User: The target is profilin-1, an actin-binding protein from Caenorhabditis elegans. The site in question spans strands and neighboring loops and helices.

Target: MSGWNAYIDTMTAAAPSIKRCAIVGAADGSVWARTEADNVFKASEEELKTFVALFNDVTQVPAKGADIEGVHYVVPRTEESLIFGKKENTGFFAVKTKSAVLIAVYEGPNEVAAQVRKAVESMQTYLNNAGY

Starting nanobody: QVQLQESGGGLVQPGGSLRLSCAASGFTFSDYYMYWVRQAPEKGLEWVSTISSSGSTIYYADSVKGRFTVSRDNAKNTLYLQMNSLKPEDAAQYYCATDAPSGEPDSYWFDYRGQGTQVTVSS

In silico complex, binder last:
């Protein structure tokens, strides 16, 4: 548990526009680490269980969108290990590793979104290479 | 200088059909995803369809699946939306959008820049 908080810190440092983020188990959505205090990531266990199951078939996600922290996002496209969503000036990026799903919620224009995507994909690569 | 111009909207009866076009310029059309979105007076912006740069990957909102068909002609820099079996709920201003960078500092999701084209469905 405590070691996973360092990865939260690494992602938020790499993309300061990340408002909230979490690392959750890919099988069940259990929270391994998340932003806390003033930036608490507030998704419920049931919501996270539903969310990580989207990675079982990402081709079905755009038709329905996705919910995180009680917010419904449009998901205009997906990639095999990537789901991203948008609502007005906010969005999220989520990537799947062997064992986990990394979720980052941000606010800002499309240039900011590119920084957030790069930060989560870099961590995805790192965790996959470490066997997670 | 991304420019998108929608056309083909109009008034139809329920069950009717329309074909929307989106003429694109100012970017390499064939390199980017294209999208259809719509906005009705009492609703926020609603995503309708996505088509990949080559046209090989296509997604639809559940509300239009089976009735709408998106396509693109990369040689003509044109995106299309064939709308069949139109319902009153489909009445909206329709916009095309792209992933191509706009360069504008406060651009947000779905860089839609055209005036849109109005679809009205009335009995």
């Amino acid at each position: 548990m405590s070691g996973w908080n360092a990865y939260i810190d690494t992602m938020t440092a790499a993309a300061p526009s990340i408002k909230r983020c979490a690392i959750v188990g890919a099988a069940d959505g259990s929270v391994w680490a998340r932003t806390e205090a003033d930036n608490v990531f507030k998704a419920s266990e049931e919501e996270l269980k539903t969310f990580v199951a989207l990675f079982n078939d990402v081709t079905q996600v755009p038709a329905k969108g996705a919910d995180i922290e009680g917010v419904h996002y449009v998901v205009p496209r997906t990639e095999e290990s990537l789901i991203f969503g948008k609502k007005e000036n906010t969005g999220f990026f989520a990537v799947k590793t062997k064992s986990a799903v990394l979720i980052a919620v941000y606010e800002g224009p499309n240039e900011v979104a590119a920084q957030v995507r790069k930060a989560v994909e870099s961590m995805q690569t790192y965790l996959n290479n470490a066997g997670y | 200088q991304v420019q998108l111009q929608e056309s083909g909207g109009g008034l139809v009866q329920p069950g009717g059909s329309l074909r929307l076009s989106c003429a694109a310029s100012g970017f390499t059309f064939s390199d980017y995803y294209m999208y259809w979105v719509r906005q009705a007076p009492e609703k926020g912006l609603e995503w309708v369809s996505t088509i990949s740069s080559s046209g090989s990957t296509i997604y639809y909102a559940d509300s239009v699946k089976g009735r709408f068909t998106v396509s693109r002609d990369n040689a003509k820099n044109t995106l299309y939306l064939q709308m069949n079996s139109l319902k009153p709920e489909d009445a909206a201003q329709y916009y095309c959008a792209t992933d191509a960078p706009s360069g504008e500092p406060d651009s947000y999701w779905f860089d839609y820049r055209g005036q849109g084209t109005q679809v009205t469905v009335s009995s």

How should I read the results?

Reply: Structures and mutation effects alike are computed predictions, not measurements. Numbering runs sequentially along each chain, without an antibody scheme. All mutations are in the binder.

User: What does A61K/Y108F do?

Reply: It changes the framework and CDR3 of a design with no reliable placement, so the old contacts are unknown. The predicted effect is positive, making this the running best. Phe108 rests against target Glu88, while Lys61 has no lasting contact. Neither mutation can be credited alone.

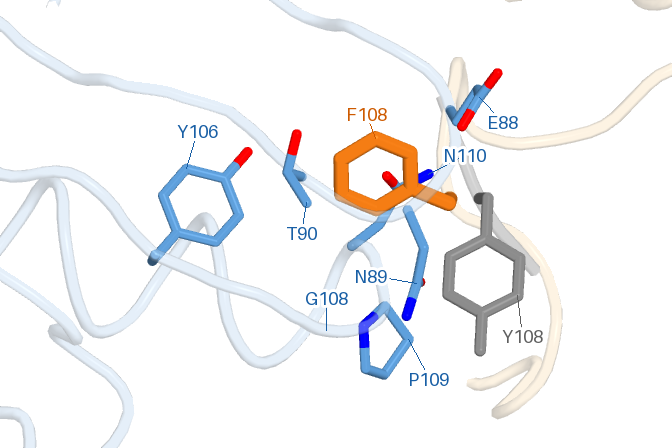
Y108F near target Glu88, with the old side chain gray, the new orange and target residues blue. Only one of the repeated predictions is pictured each time, with dashes for its possible hydrogen bonds; the text goes by what most predictions agree on, which may be fewer bonds.

User: And G103N/F108T/W109H?

Reply: In CDR3, Gly103 has no steady partner, Phe108 meets target Glu88, and Trp109 meets target Val74 and Lys86. Predicted binding is greatly reduced. The binder loses its defined placement, perhaps through losing aromatic surface or glycine's flexibility.

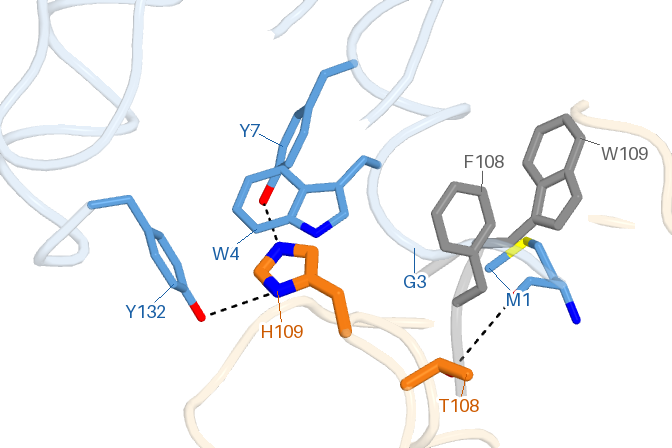
W109H and F108T, with the old binder overlaid on the new pose, near target Trp4 and Tyr7.

User: What about Y33W/Y59H/P105H?

Reply: Tyr33 in CDR1 touches target Arg77, Tyr59 in CDR2 lies against target Thr59, Pro62 and Arg77, and Pro105 in CDR3 grazes target Glu111. The predicted effect is strongly negative. No reliable arrangement remains, possibly because Tyr59's broad packing is lost.

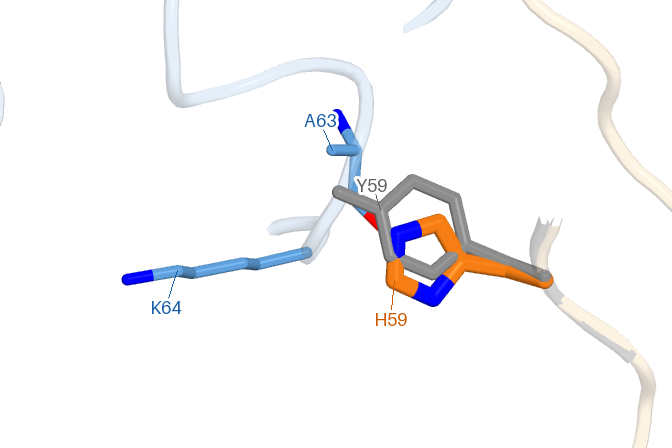
Y59H, overlaid near target Ala63 and Lys64.

User: How does S107L/F108Y/F110Y fare?

Reply: In CDR3, Ser107 brushes target Asn110, Phe108 meets target Glu88, and Phe110 meets target Pro76. Predicted binding is essentially unchanged, so the running best stays. Leu107 reaches target Asn110, Ala113 and Ala114, and Tyr110 keeps target Pro76. Tyr108 nestles among target Arg77, Phe84 and Phe93 and hydrogen-bonds to target Arg117. Why these gains bring no benefit is unclear.

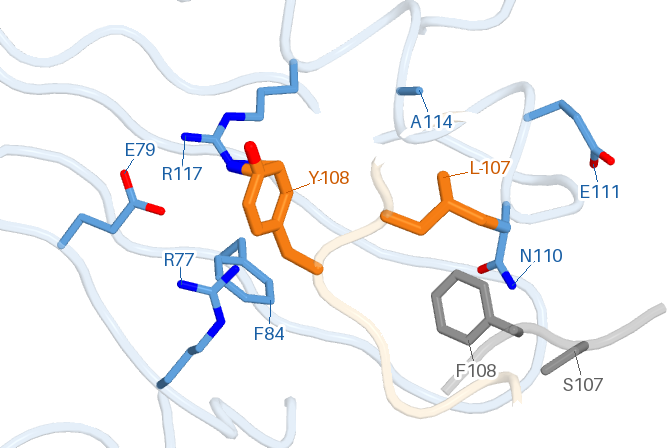
F108Y and S107L, overlaid near target Phe84, Asn110 and Arg117.

User: And S107Y/F108Y/F110Y?

Reply: The same contacts with target Asn110, Glu88 and Pro76 are at stake. Predicted affinity is higher, and this becomes the running best. Tyr107 lies against target Asn110, while Tyr108 and Tyr110 make only glancing contacts. Only position 107 differs from the previous mutant, suggesting that tyrosine suits it better than leucine.

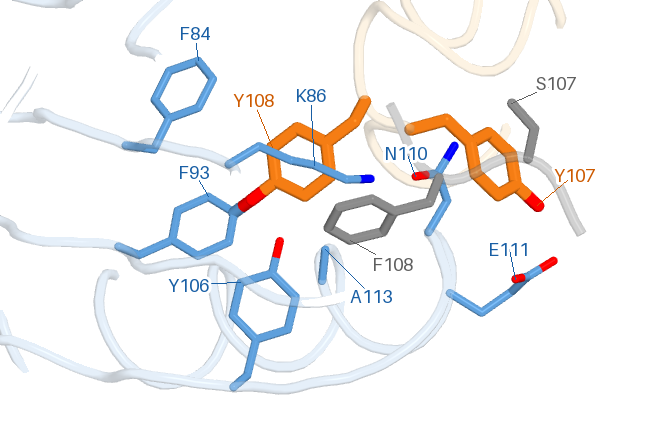
F108Y and S107Y, overlaid near target Phe84, Lys86 and Asn110.

User: What happens with Y107W/W109Y/Y110F?

Reply: Tyr107 meets target Asn110, Trp109 covers target Pro76, Phe84 and Lys86, and Tyr110 skims target Val74 and Pro76. Predicted binding is probably reduced. The binder shifts: Phe110 meets target Pro76, but Trp107 only grazes target Arg117, and Tyr109 target Phe84 and Phe93. Looser packing may be responsible.

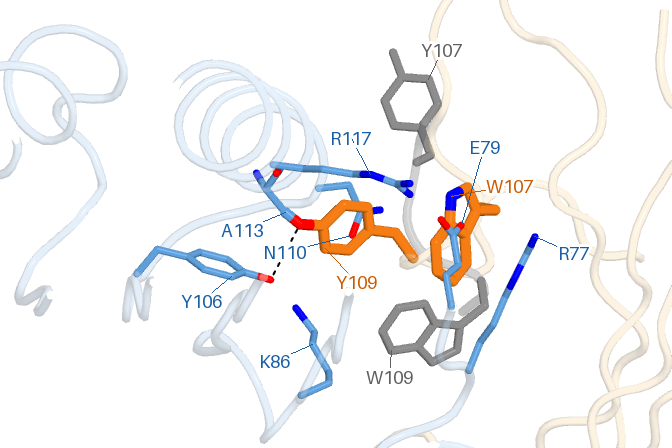
W109Y and Y107W near target Lys86, Asn110 and Arg117.

User: What about T98R/S102E/Y107S?

Reply: Of these CDR3 residues, only Tyr107 has a steady partner, target Asn110. The predicted effect is roughly neutral, and the mutant is not kept. Ser107 retains that contact and neither new charge engages, so a ring at 107 seems dispensable here.

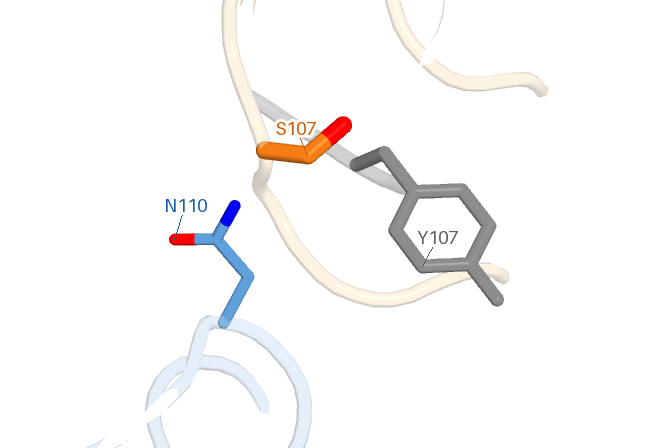
Y107S, overlaid beside target Asn110.

User: And D106E?

Reply: Asp106 in CDR3 forms a salt bridge with target Arg117. Predicted affinity is about the same, and the running best stands. The longer Glu106 loses that bridge, and binder Asp62 loses its own with target Lys64, suggesting that neither is essential here.

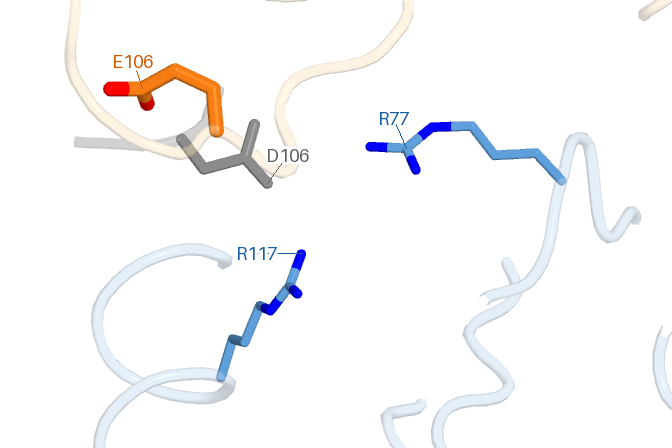
D106E near target Arg77 and Arg117.

User: How about Y33V/Y59R/Y107N/Y108H?

Reply: Tyr33 and Tyr59 both meet target Arg77, Tyr107 meets target Asn110, and Tyr108 skims a patch including target Phe84 and Lys86. The mutant is predicted to destabilize the complex severely. No dependable placement survives, perhaps because tyrosine packing is lost and Arg59 would bring positive charge near target Arg77.

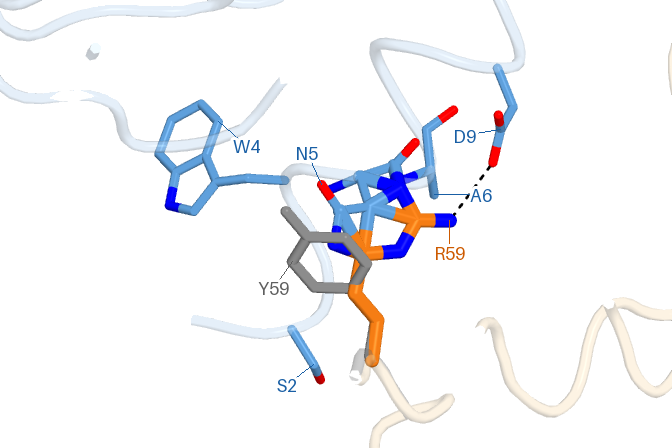
Y59R, overlaid near target Trp4, Asn5 and Asp9.

User: What does Y33W do alone?

Reply: Tyr33 leans on target Arg77. Predicted binding is about unchanged, so tyrosine stays. Trp33 keeps the contact, while binder Tyr59 gains a hydrogen bond to target Thr78 and binder Tyr35 leaves target Pro76. Either ring seems acceptable, which points to Y59H or P105H in the earlier triple mutant, although the background differs.

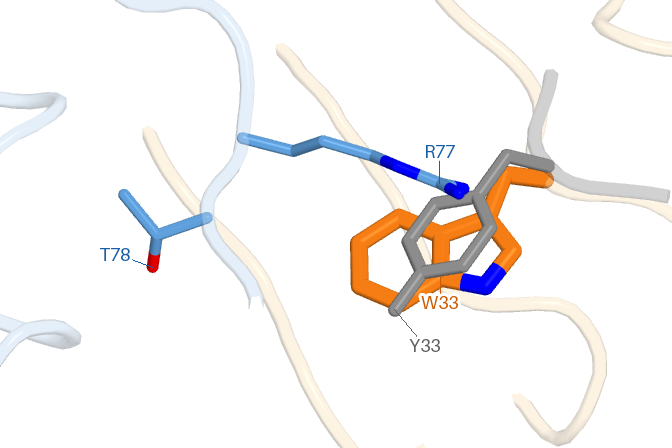
Y33W beside target Arg77 and Thr78.

User: And Y107F/W109G/Y110F/Y112V?

Reply: Tyr107 meets target Asn110, Trp109 covers target Pro76, Phe84 and Lys86, and Tyr110 brushes target Val74 and Pro76. Tyr112, also in CDR3, has no regular partner. The mutant is predicted to stabilize the complex and becomes the running best. The binder repositions, placing Phe107 on target Pro76 and Pro105 on target Phe84, while Gly109, Phe110 and Val112 make no lasting contact. Removing bulk may let the loop settle differently, though no mutation is isolated.

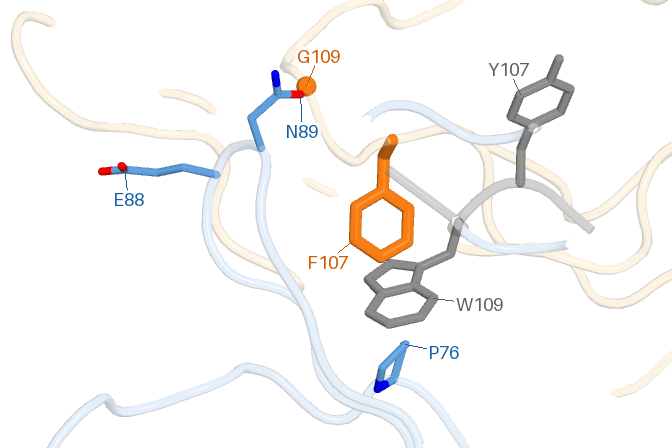
W109G and Y107F, overlaid near target Pro76, Glu88 and Asn89.

User: What about F107Y/F110M?

Reply: Phe107 rests on target Pro76, and Phe110 has no steady partner. Predicted affinity is lower. The binder moves, with Tyr107 returning to target Asn110 and Met110 reaching target Val74 and Pro76. Binder Pro105 leaves target Phe84, and binder Asp62 loses its salt bridge with target Lys64. These losses may outweigh the new packing.

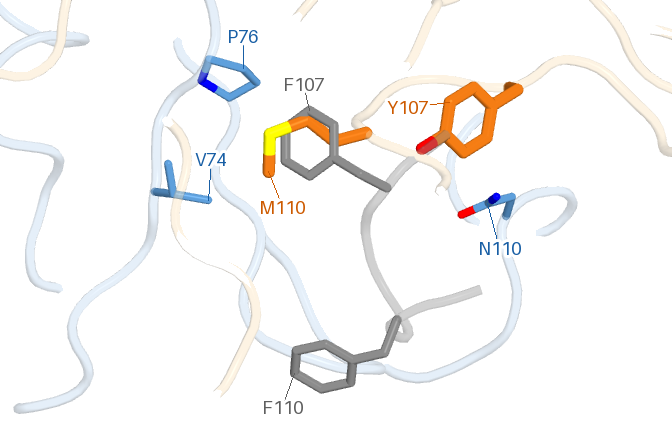
F110M and F107Y, overlaid near target Val74, Pro76 and Asn110.

User: How does S102E/F107L fare?

Reply: Ser102 grazes target Asn110, and Phe107 sits on target Pro76. The predicted effect is negative. In the shifted complex, Leu107 meets target Arg77 and Phe84, and Glu102 finds no stable partner. Binder Tyr35 loses its hydrogen bond to target Arg77, and Pro105 again leaves target Phe84. Leucine may not hold the loop as the flat ring does, though S102E could contribute.

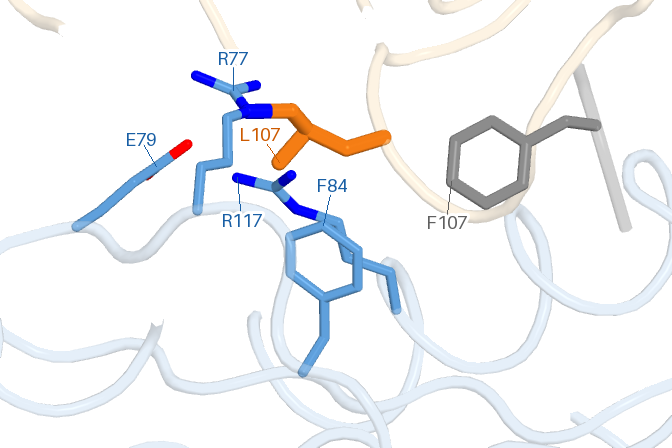
F107L, overlaid near target Arg77, Phe84 and Arg117.

User: And G109R/F110V/V112Y?

Reply: None of the three old residues consistently touches the target. Predicted binding is sharply reduced. The placement becomes uncertain, which lost side-chain contacts cannot explain, so loop shape may matter.

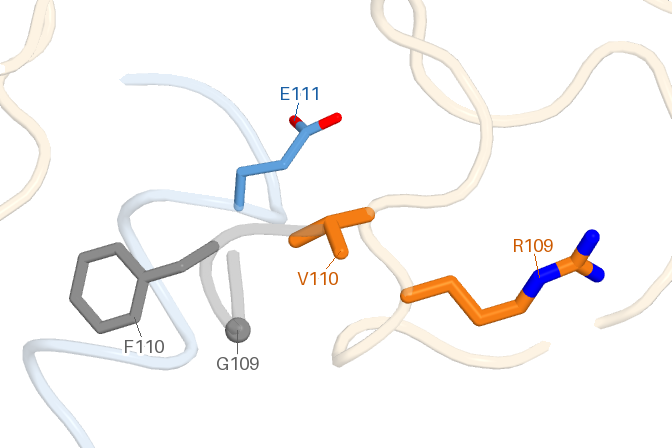
F110V and G109R, overlaid near target Glu111.

User: What about G109R/V112Y?

Reply: Gly109 and Val112 lack steady partners, and Phe110 is retained. Predicted affinity is far lower, again without a reliable placement, so the loss does not require F110V. This version of CDR3 may need glycine's flexibility at 109, a smaller residue at 112, or both.

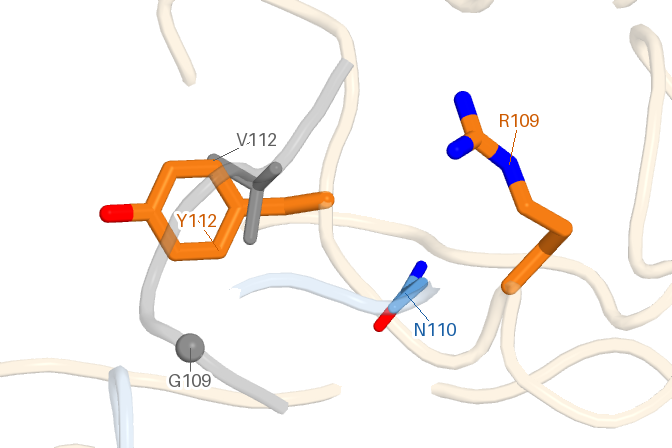
G109R and V112Y, overlaid near target Asn110.

User: Which design is best overall?

Reply: The one carrying A61K/S107F/W109G/Y112V relative to the start, with positions 108 and 110 back at their original residues. Its predicted binding is greatly improved, and the modelled interface is moderately confident.

Final nanobody: QVQLQESGGGLVQPGGSLRLSCAASGFTFSDYYMYWVRQAPEKGLEWVSTISSSGSTIYYKDSVKGRFTVSRDNAKNTLYLQMNSLKPEDAAQYYCATDAPSGEPDFYGFDVRGQGTQVTVSS

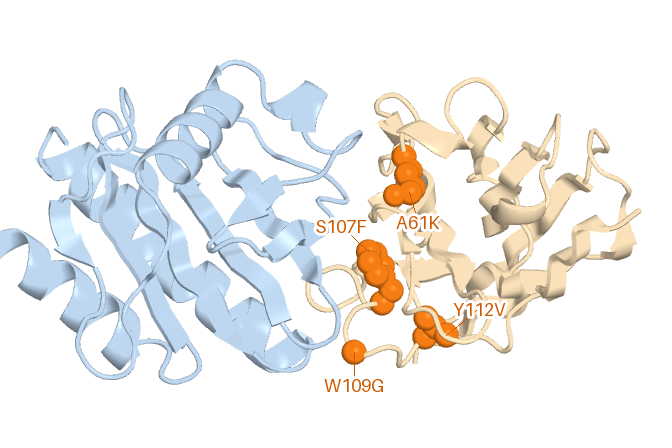
The final complex, with the target pale blue, the binder pale orange and side chains that differ from the start as orange spheres.

User: What does this target want from a binder?

Reply: The predictions favor surrounding target Pro76 and Arg77 with aromatic side chains, here binder Tyr33, Tyr35, Trp47, Tyr59 and Phe107. Rings suit both proline's nonpolar surface and arginine's flat, charged end. Target Arg77 also takes a salt bridge from binder Asp99 and hydrogen bonds from binder Tyr35 and the Gly103 backbone.

Around that center, acidic binder residues Asp62 and Glu104 pair with target Lys64 and Arg117, while binder Pro105 and Tyr108 lie against target Phe84 and Lys86. Most of these roles come from the modelled structure rather than single mutations.

The predictions also favor keeping Phe107, Gly109 and Val112 together. They disfavor the combinations that replace Tyr59 with histidine or arginine, exchange Phe107 for tyrosine or leucine, or add bulk at 109 and 112 in the final loop, even though those two positions make no steady contact.